Designing a minibinder against a Bacillota ATP-binding cassette protein

The target, an ATP-binding cassette domain-containing protein from Bacillota, or possibly one domain of it: MLELRSVSLTLGNGNGGSKEVLSQIDLTLEEGKFYAVTGPNGGGKTSLAKVIMGIYQPTAGRIYYKGEDITDLSITERSRRGITYAFQQPPRFKGVRVRDLLSIAANNSLNEKDYHCLLHDVGLCPEDYLNREIDSSLSGGEMKRIEIASLLARPAEVFIFDEPEAGVDLWTLRQLVMMIIERHHQRHITTVTITHNERFLSVADEVLLLAEGQIKERGKRDKVWPLIKDDIACQWRQRCGGEASDPDCYR

The starting binder, 68 residues long: MSELVKKAIKEAEKEGFELVESQEYNPSPDPDLKATGLKLKNKKGNTLYIDVIEDENSAVDYIEYYKN

Modelled complex:
Amino acid sequence: MLELRSVSLTLGNGNGGSKEVLSQIDLTLEEGKFYAVTGPNGGGKTSLAKVIMGIYQPTAGRIYYKGEDITDLSITERSRRGITYAFQQPPRFKGVRVRDLLSIAANNSLNEKDYHCLLHDVGLCPEDYLNREIDSSLSGGEMKRIEIASLLARPAEVFIFDEPEAGVDLWTLRQLVMMIIERHHQRHITTVTITHNERFLSVADEVLLLAEGQIKERGKRDKVWPLIKDDIACQWRQRCGGEASDPDCYR
Amino acid sequence: MSELVKKAIKEAEKEGFELVESQEYNPSPDPDLKATGLKLKNKKGNTLYIDVIEDENSAVDYIEYYKN
């Protein structure tokens, strides 16, 4: 169980000013649940992920993981406790094969069958890709799938994905969603996905609407989606569908 | 080369590793995050991989290790 207690974050804007990007966030993420975090750009989604990972130190409040106060722990210390951020685009060292990347990510804990399962789960043929060098001949979609396979090779209990759909085609996205959900259930992990993509929202156990540094609503996709379309009552307004004359509506 | 990357190399050198290769990359869609991947080897042939990740908007730096 990951818990944020009255977490606030203020960042400098480079001109001597500052902006409160998270305002007194109270949030409990239950073990084994799939969460989707959505909302307008600039609403604090990425900052929330960075605070959980320890990239940003909250300016107020505390963070607990399994009852331990982790607020002051480094990214590495949190990662060793099983909280993993989905870093992307692994380095393209000369002679590194896909299998080598997976073995490194897993700290050499995987066998040949595990490598096959990982690649199969991300929609890559293991026979074609395991011995392939990571170089510029890989497409963006191939590289994205390899990145996700390497992330899932890590022994983690909480996975944080920051817009995993970025740069992938529609077919790859369908496979990505299925893979994340299947692995999530198989390993009984907690998954947090920052996304505005309908497919992730539809499969989430809970959707969190983050706007203006605050959690404005939470619940199943069907509960949250109509509120997005009908304008959230506070300071964030958005109307969707053919009923709104506001040019800010989207579908 | 940042001071955090230099520090990581020096700590690895104390353990008998020598830098073989380094590469800068973007570890996330967030343009404020930068990463330096380091590949090092010792005389026994063991390989050490270090990822140094830095955020330009924060004083918090990150180093992650993978030993083979």

The site centred on a target loop carrying Phe87, Pro91 and Phe93, with Lys50, Ile55 and Ile104 also taking part. The binder met it with four strands and a loop, whose Pro27 rested against target Phe87. Every structure and binding outcome we will discuss was inferred by computation, and none was observed in an experiment. Each candidate was made from, and compared with, the best design so far, which we will call the parent.

1. The first candidate combined Q23F, N26K, V60I and I63K. It scored above the start and became the parent. The binder shifted, and its Phe23 gave up a hydrogen bond to target Arg92 but reached target Phe93. Binder Ile60 settled against the target's Ile55, Ile75 and Phe87, while position 63 left target Thr76 for Ile104, Ala105 and Asn107. Better hydrophobic coverage plausibly contributed.

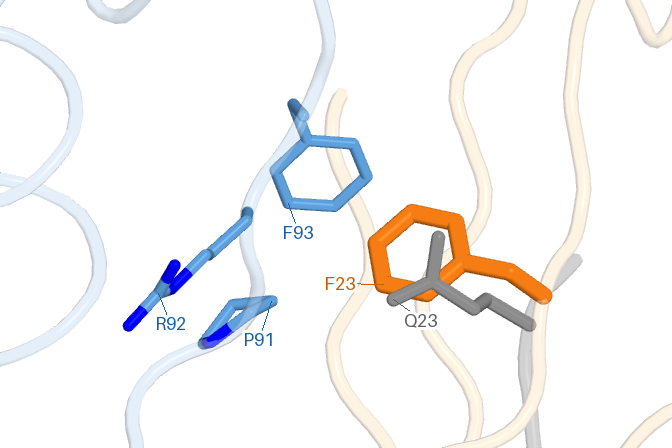
Q23F beside target Pro91, Arg92 and Phe93, with the old side chain gray, the new one orange and target residues blue. Only one of the repeated predictions is pictured each time, with dashes for its possible hydrogen bonds; the discussion ignores those that don't recur across predictions.

2. P27A with Y49K was predicted to be severely damaging, and no reliable complex emerged. Binder Pro27 had made backbone hydrogen bonds to target Gln88 and Gln89. Binder Tyr49 had covered the target's Phe93, Val96 and Ile104, a greasy patch probably ill suited to lysine.

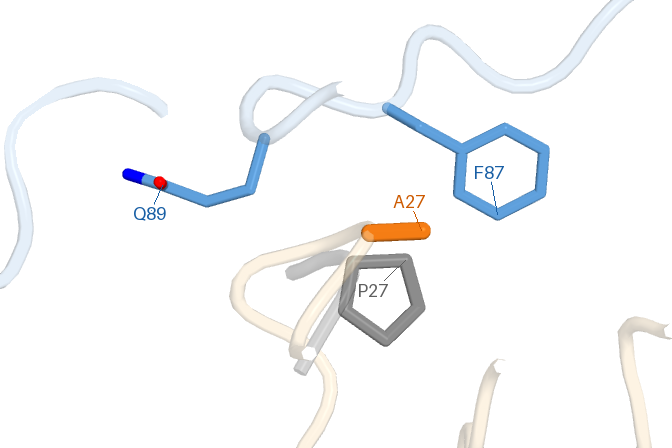
P27A overlaid on the parent's pose, near target Phe87 and Gln89.

3. Next came L33F, D55E, K63Y and Y65Q, which scored far below the parent. The binder's placement was uncertain, so we have only the old contacts to reason from. Its Tyr65 had hydrogen-bonded to target Asp100 and leaned on target Ser103 and Ile104, a double role that glutamine might not fill.

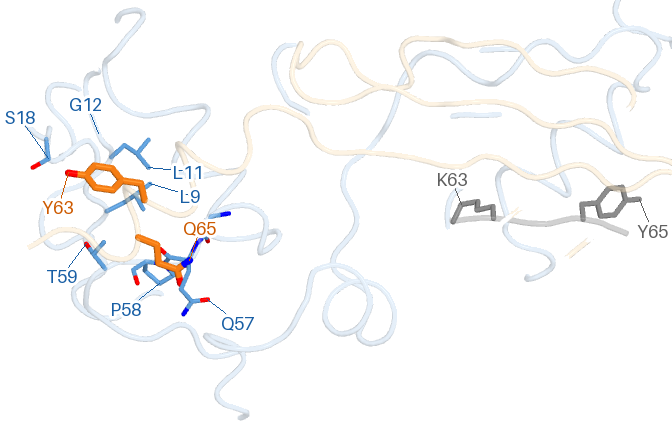
Y65Q and K63Y overlaid on the parent's pose, with target residues including Leu9, Leu11 and Tyr56.

4. With P27V, S28G, G37A and K63L, predicted affinity was much lower, and the binding mode was unresolved. Losing proline and adding glycine may have loosened the binder loop facing target Phe87. The lysine that had reached target Asn107 was also gone.

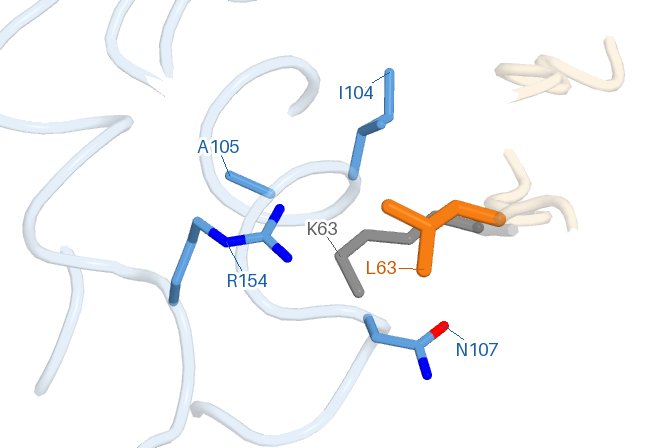
K63L overlaid on the parent's pose, near target Ile104, Asn107 and Arg154.

5. The pair E21T and G37N was predicted to be very harmful, leaving no trustworthy pose. Binder Glu21 had lain against target Lys94, and binder Gly37 had only grazed target Phe93. Perhaps asparagine needed room that the sheet could not spare.

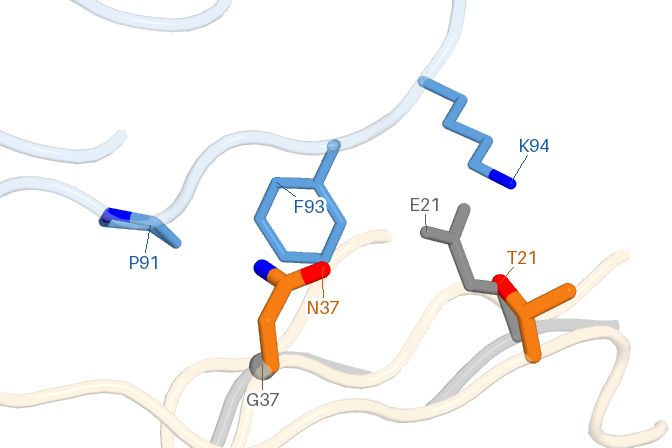
E21T and G37N overlaid on the parent's pose, near target Phe93 and Lys94.

6. A candidate with F23L, D30N, K39R and K63R scored below the parent. In a shifted pose, binder Leu23 no longer reached target Arg92, and position 30 traded its salt bridge with target Lys50 for hydrogen bonds elsewhere. Binder Arg63 kept lysine's charge but lost its contacts around target Ala105, so even a conservative substitution could sit quite differently.

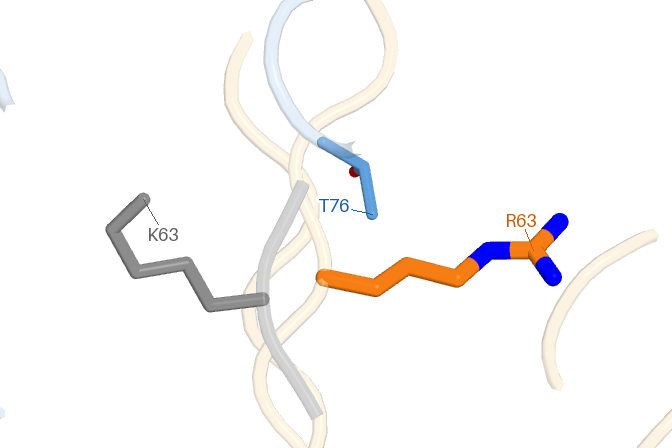
K63R near target Thr76, with the parent overlaid on the new pose.

7. For S28D with I60V, predicted affinity was far lower, and the binder could not be placed with confidence. Valine is one carbon shorter than isoleucine and may have underfilled the patch formed by target Ile55, Ile75 and Phe87. The new charge in the binder's loop was another possible cause.

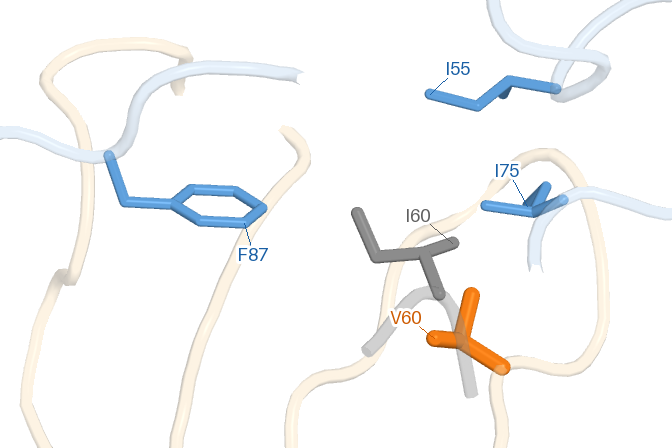
I60V overlaid on the parent's pose, near target Ile55, Ile75 and Phe87.

8. Together, D32S, L38W, D51E and D55Y were predicted to be harmful. Binder Tyr55 gained contact with target Ile55 and Ile75, but binder Ile60 lost target Ile75 and Phe87, suggesting competition for one patch. A salt bridge to target Lys50 passed from binder position 32 to Glu56.

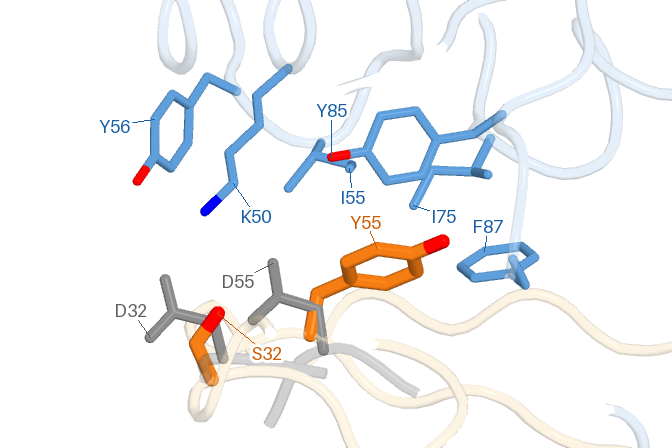
D55Y and D32S with target Lys50, Ile55, Ile75 and Phe87.

9. The set L33I, D51V, E56K and S58I was predicted to be advantageous, and all four were carried forward. Binder Val51 added target Phe93 to the Pro91 contact that aspartate had made, and removing a charge beside those rings probably eased their burial. Binder Ile33 still met target Phe87, while the other two new residues made no lasting contact.

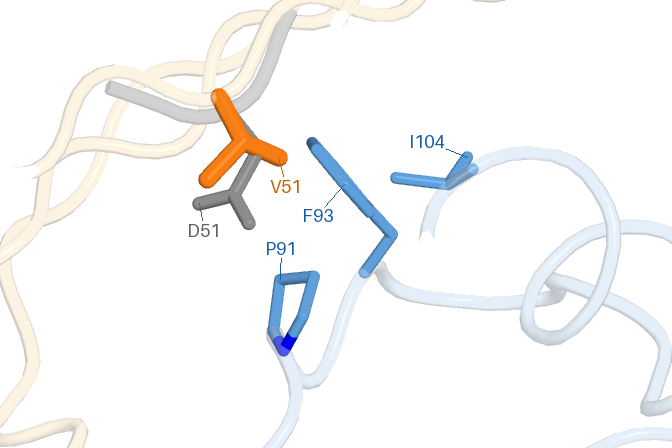
D51V with target Pro91, Phe93 and Ile104.

10. The candidate bearing D30N, L38F, I60V and E64G scored far below this new parent. The binder lost a salt bridge from position 30 to target Lys50 and a backbone hydrogen bond from position 64 to target Asn107. Its Val60 fell short of target Phe87, consistent with isoleucine's extra carbon mattering.

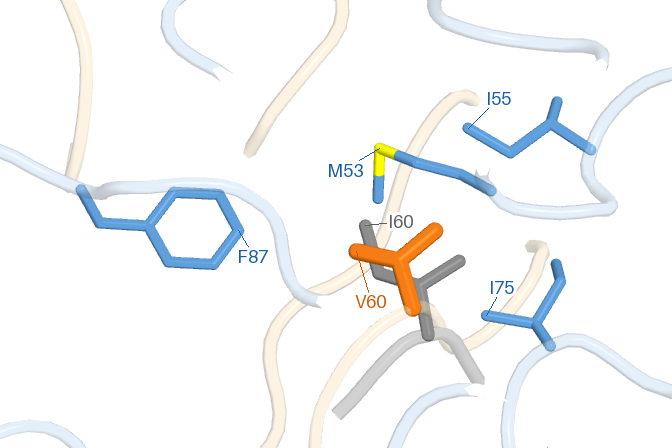
I60V with target Met53, Ile55, Ile75 and Phe87.

11. F23E, P27V, P29D and K67I were predicted to be highly damaging, and gave no dependable structure. Binder Phe23 had spanned target Pro91, Arg92 and Phe93, where burying glutamate could be costly. Nor could isoleucine reproduce the salt bridge from binder Lys67 to target Asp100.

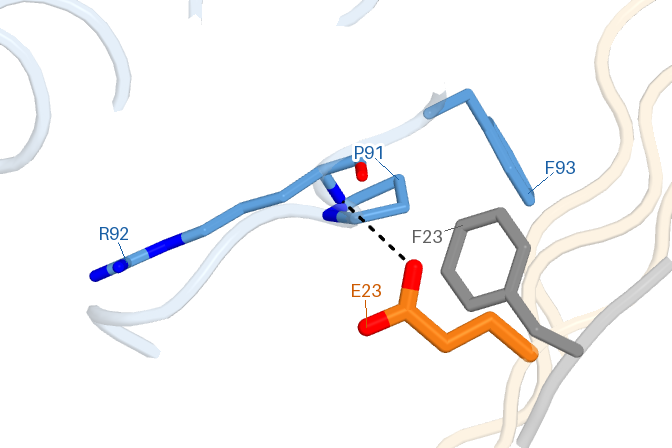
F23E with target Pro91, Arg92 and Phe93.

12. After Y25I, L38Q, D55N and D61E, predicted affinity was much lower and the pose was in doubt. In the parent, Tyr25 had covered target Pro90 and Pro91, while binder Asp55 and Asp61 had paired with target Lys50 and Arg154. Neutralising one acid and lengthening the other may have upset both salt bridges.

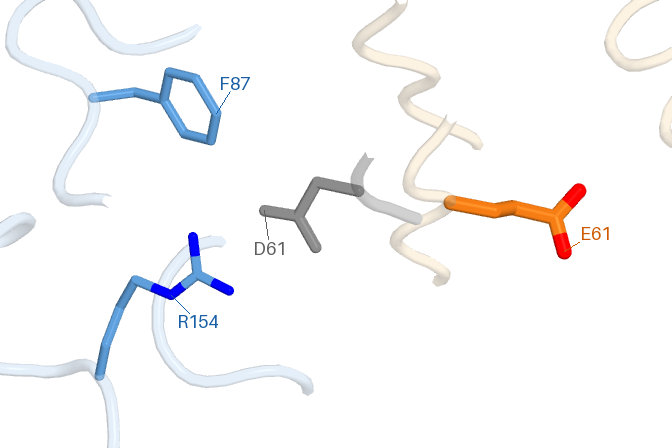
D61E overlaid on the parent's pose, near target Phe87 and Arg154.

13. N57D with Y66R was predicted to be helpful, making this candidate the parent. Binder Asp57 had no consistent partner, and binder Arg66 only brushed target Ser109, with which the neighbouring Tyr65 gained a contact. These small changes did not clearly explain the result.

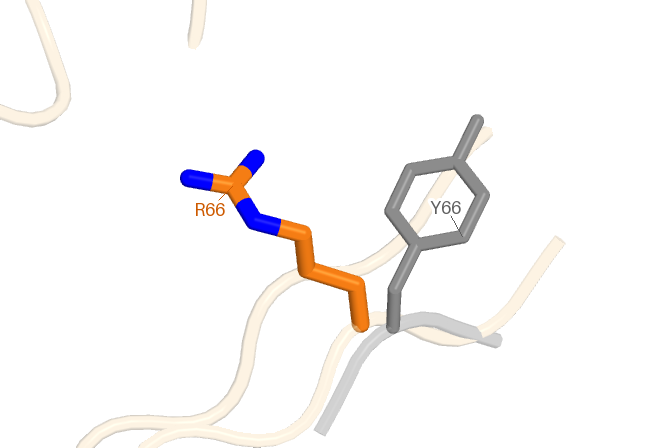
Y66R, with no target residue close enough to be drawn.

14. Two adjacent substitutions, R66E and K67E, scored far below the parent. Binder Lys67 had paired with target Asp100 despite the nearby target Arg97. Glutamate reversed that arrangement, pairing with the arginine and facing the acid, and binder Tyr65 lost target Ser109. The two salt bridges may not have been equivalent.

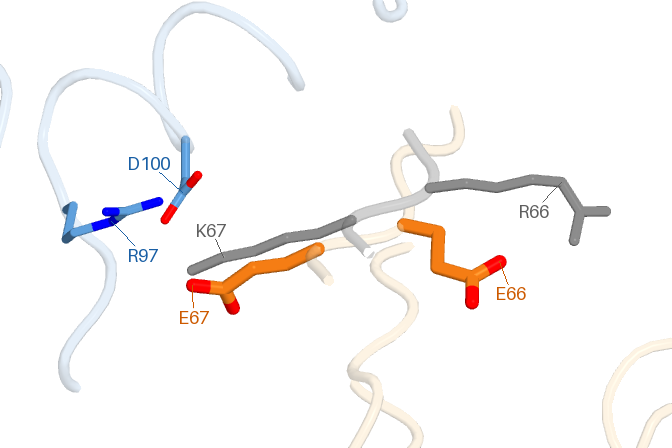
K67E and R66E with target Arg97 and Asp100.

15. The combination Y25L, K39H, Y49K and D61S was predicted to be very damaging, with no credible placement. It removed two binder tyrosines that had covered target Pro91 and Phe93, along with the acid paired to target Arg154. Any of these losses could have mattered.

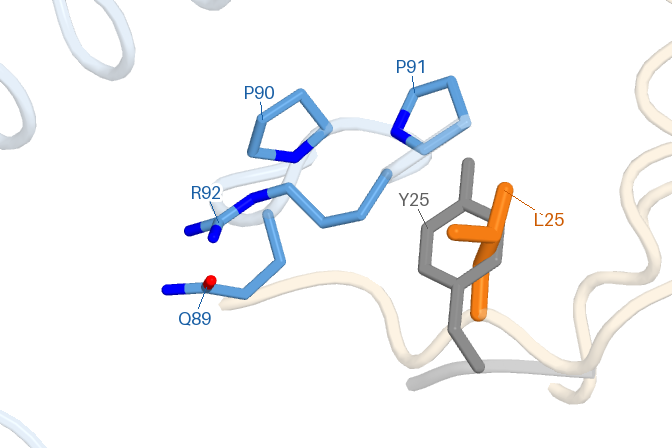
Y25L overlaid on the parent's pose, near target Pro90 and Pro91.

16. With K39L, I53V, D55S and Y65F, predicted affinity was far lower. Most nonpolar contacts at these positions survived, but binder Ser55 lost the salt bridge to target Lys50, and binder Phe65 lacked the hydroxyl that had bonded to target Asp100. Binder Glu21 also came away from target Phe93 and Lys94. Polar contacts therefore seemed to count too.

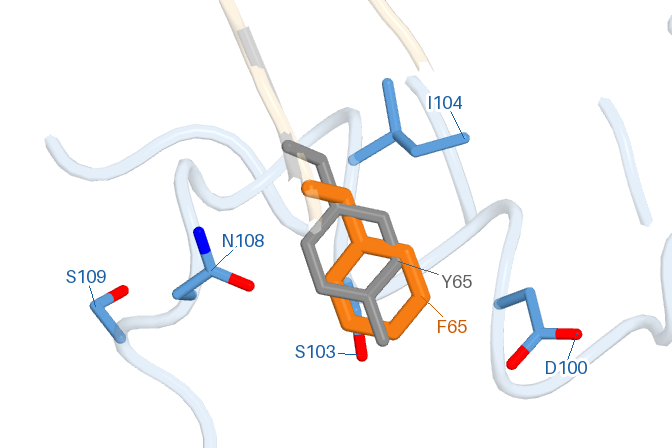
Y65F with target Asp100, Ser103 and Ile104.

17. V51D, D57N, I58S and K63I, all returns to starting residues, scored far below the parent. Binder Ser58 regained its hydrogen bond to the backbone of target Ile55. However, binder Asp51 lost target Phe93, binder Ile63 left target Ala105 and Asn107, and binder Ile60 and Asp61 slipped off target Phe87. The gains apparently did not repay those losses.

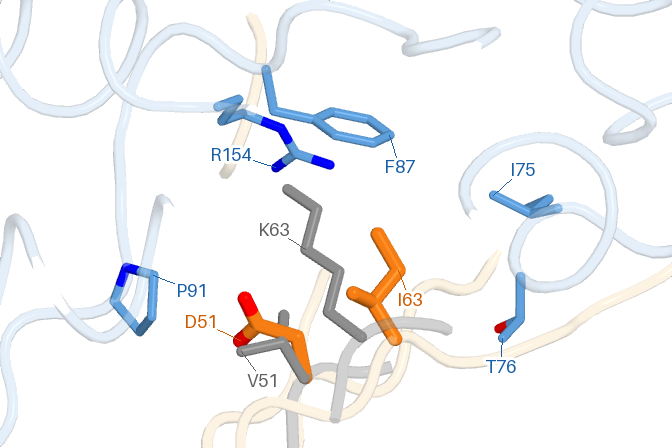
K63I and V51D near target Thr76, Pro91 and Arg154, with the parent overlaid on the new pose.

18. P27Y, S28P, L38K and D55E were predicted to be severely harmful, and no convincing complex formed. Moving the binder's proline along by one position may have distorted the backbone that paired with target Gln88 and Gln89.

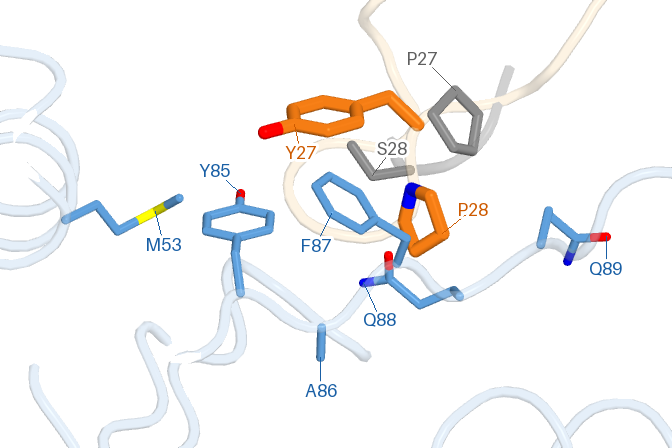
P27Y and S28P overlaid on the parent's pose, near target Phe87, Gln88 and Gln89.

The best design overall was candidate 13, which scored far above the start and had a confidently predicted interface. It carried Q23F, N26K, L33I, D51V, E56K, N57D, S58I, V60I, I63K and Y66R.

Its sequence: MSELVKKAIKEAEKEGFELVESFEYKPSPDPDIKATGLKLKNKKGNTLYIVVIEDKDIAIDYKEYRKN

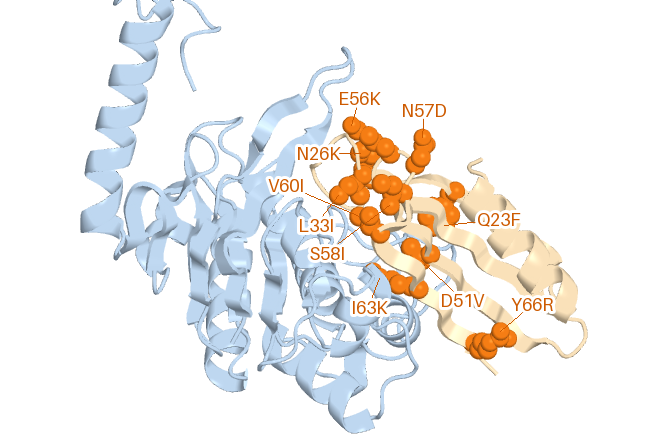
The final complex, with the target pale blue, the binder pale orange and side chains that differ from the start as orange spheres.

So what did this target want? Substitutions always came in groups, so each preference is an inference. The predictions favored hydrophobic cover for two regions. Binder Phe23, Tyr25, Tyr49 and Val51 supplied aromatic rings and a small nonpolar side chain around target Pro91 and Phe93. Binder isoleucines at 33, 53 and 60 gathered on target Phe87, alongside binder Pro27, whose backbone paired with the target loop.

Around that core, they favored matched polar partners: binder Asp55 with target Lys50, binder Asp61 with target Arg154, and binder Tyr65 and Lys67 with target Asp100, plus lysine at binder position 63 reaching target Asn107. They disfavored candidates that put charges at binder positions 23, 49 or 51, shortened Ile60, replaced Pro27 or Tyr65, or made positions 66 and 67 acidic.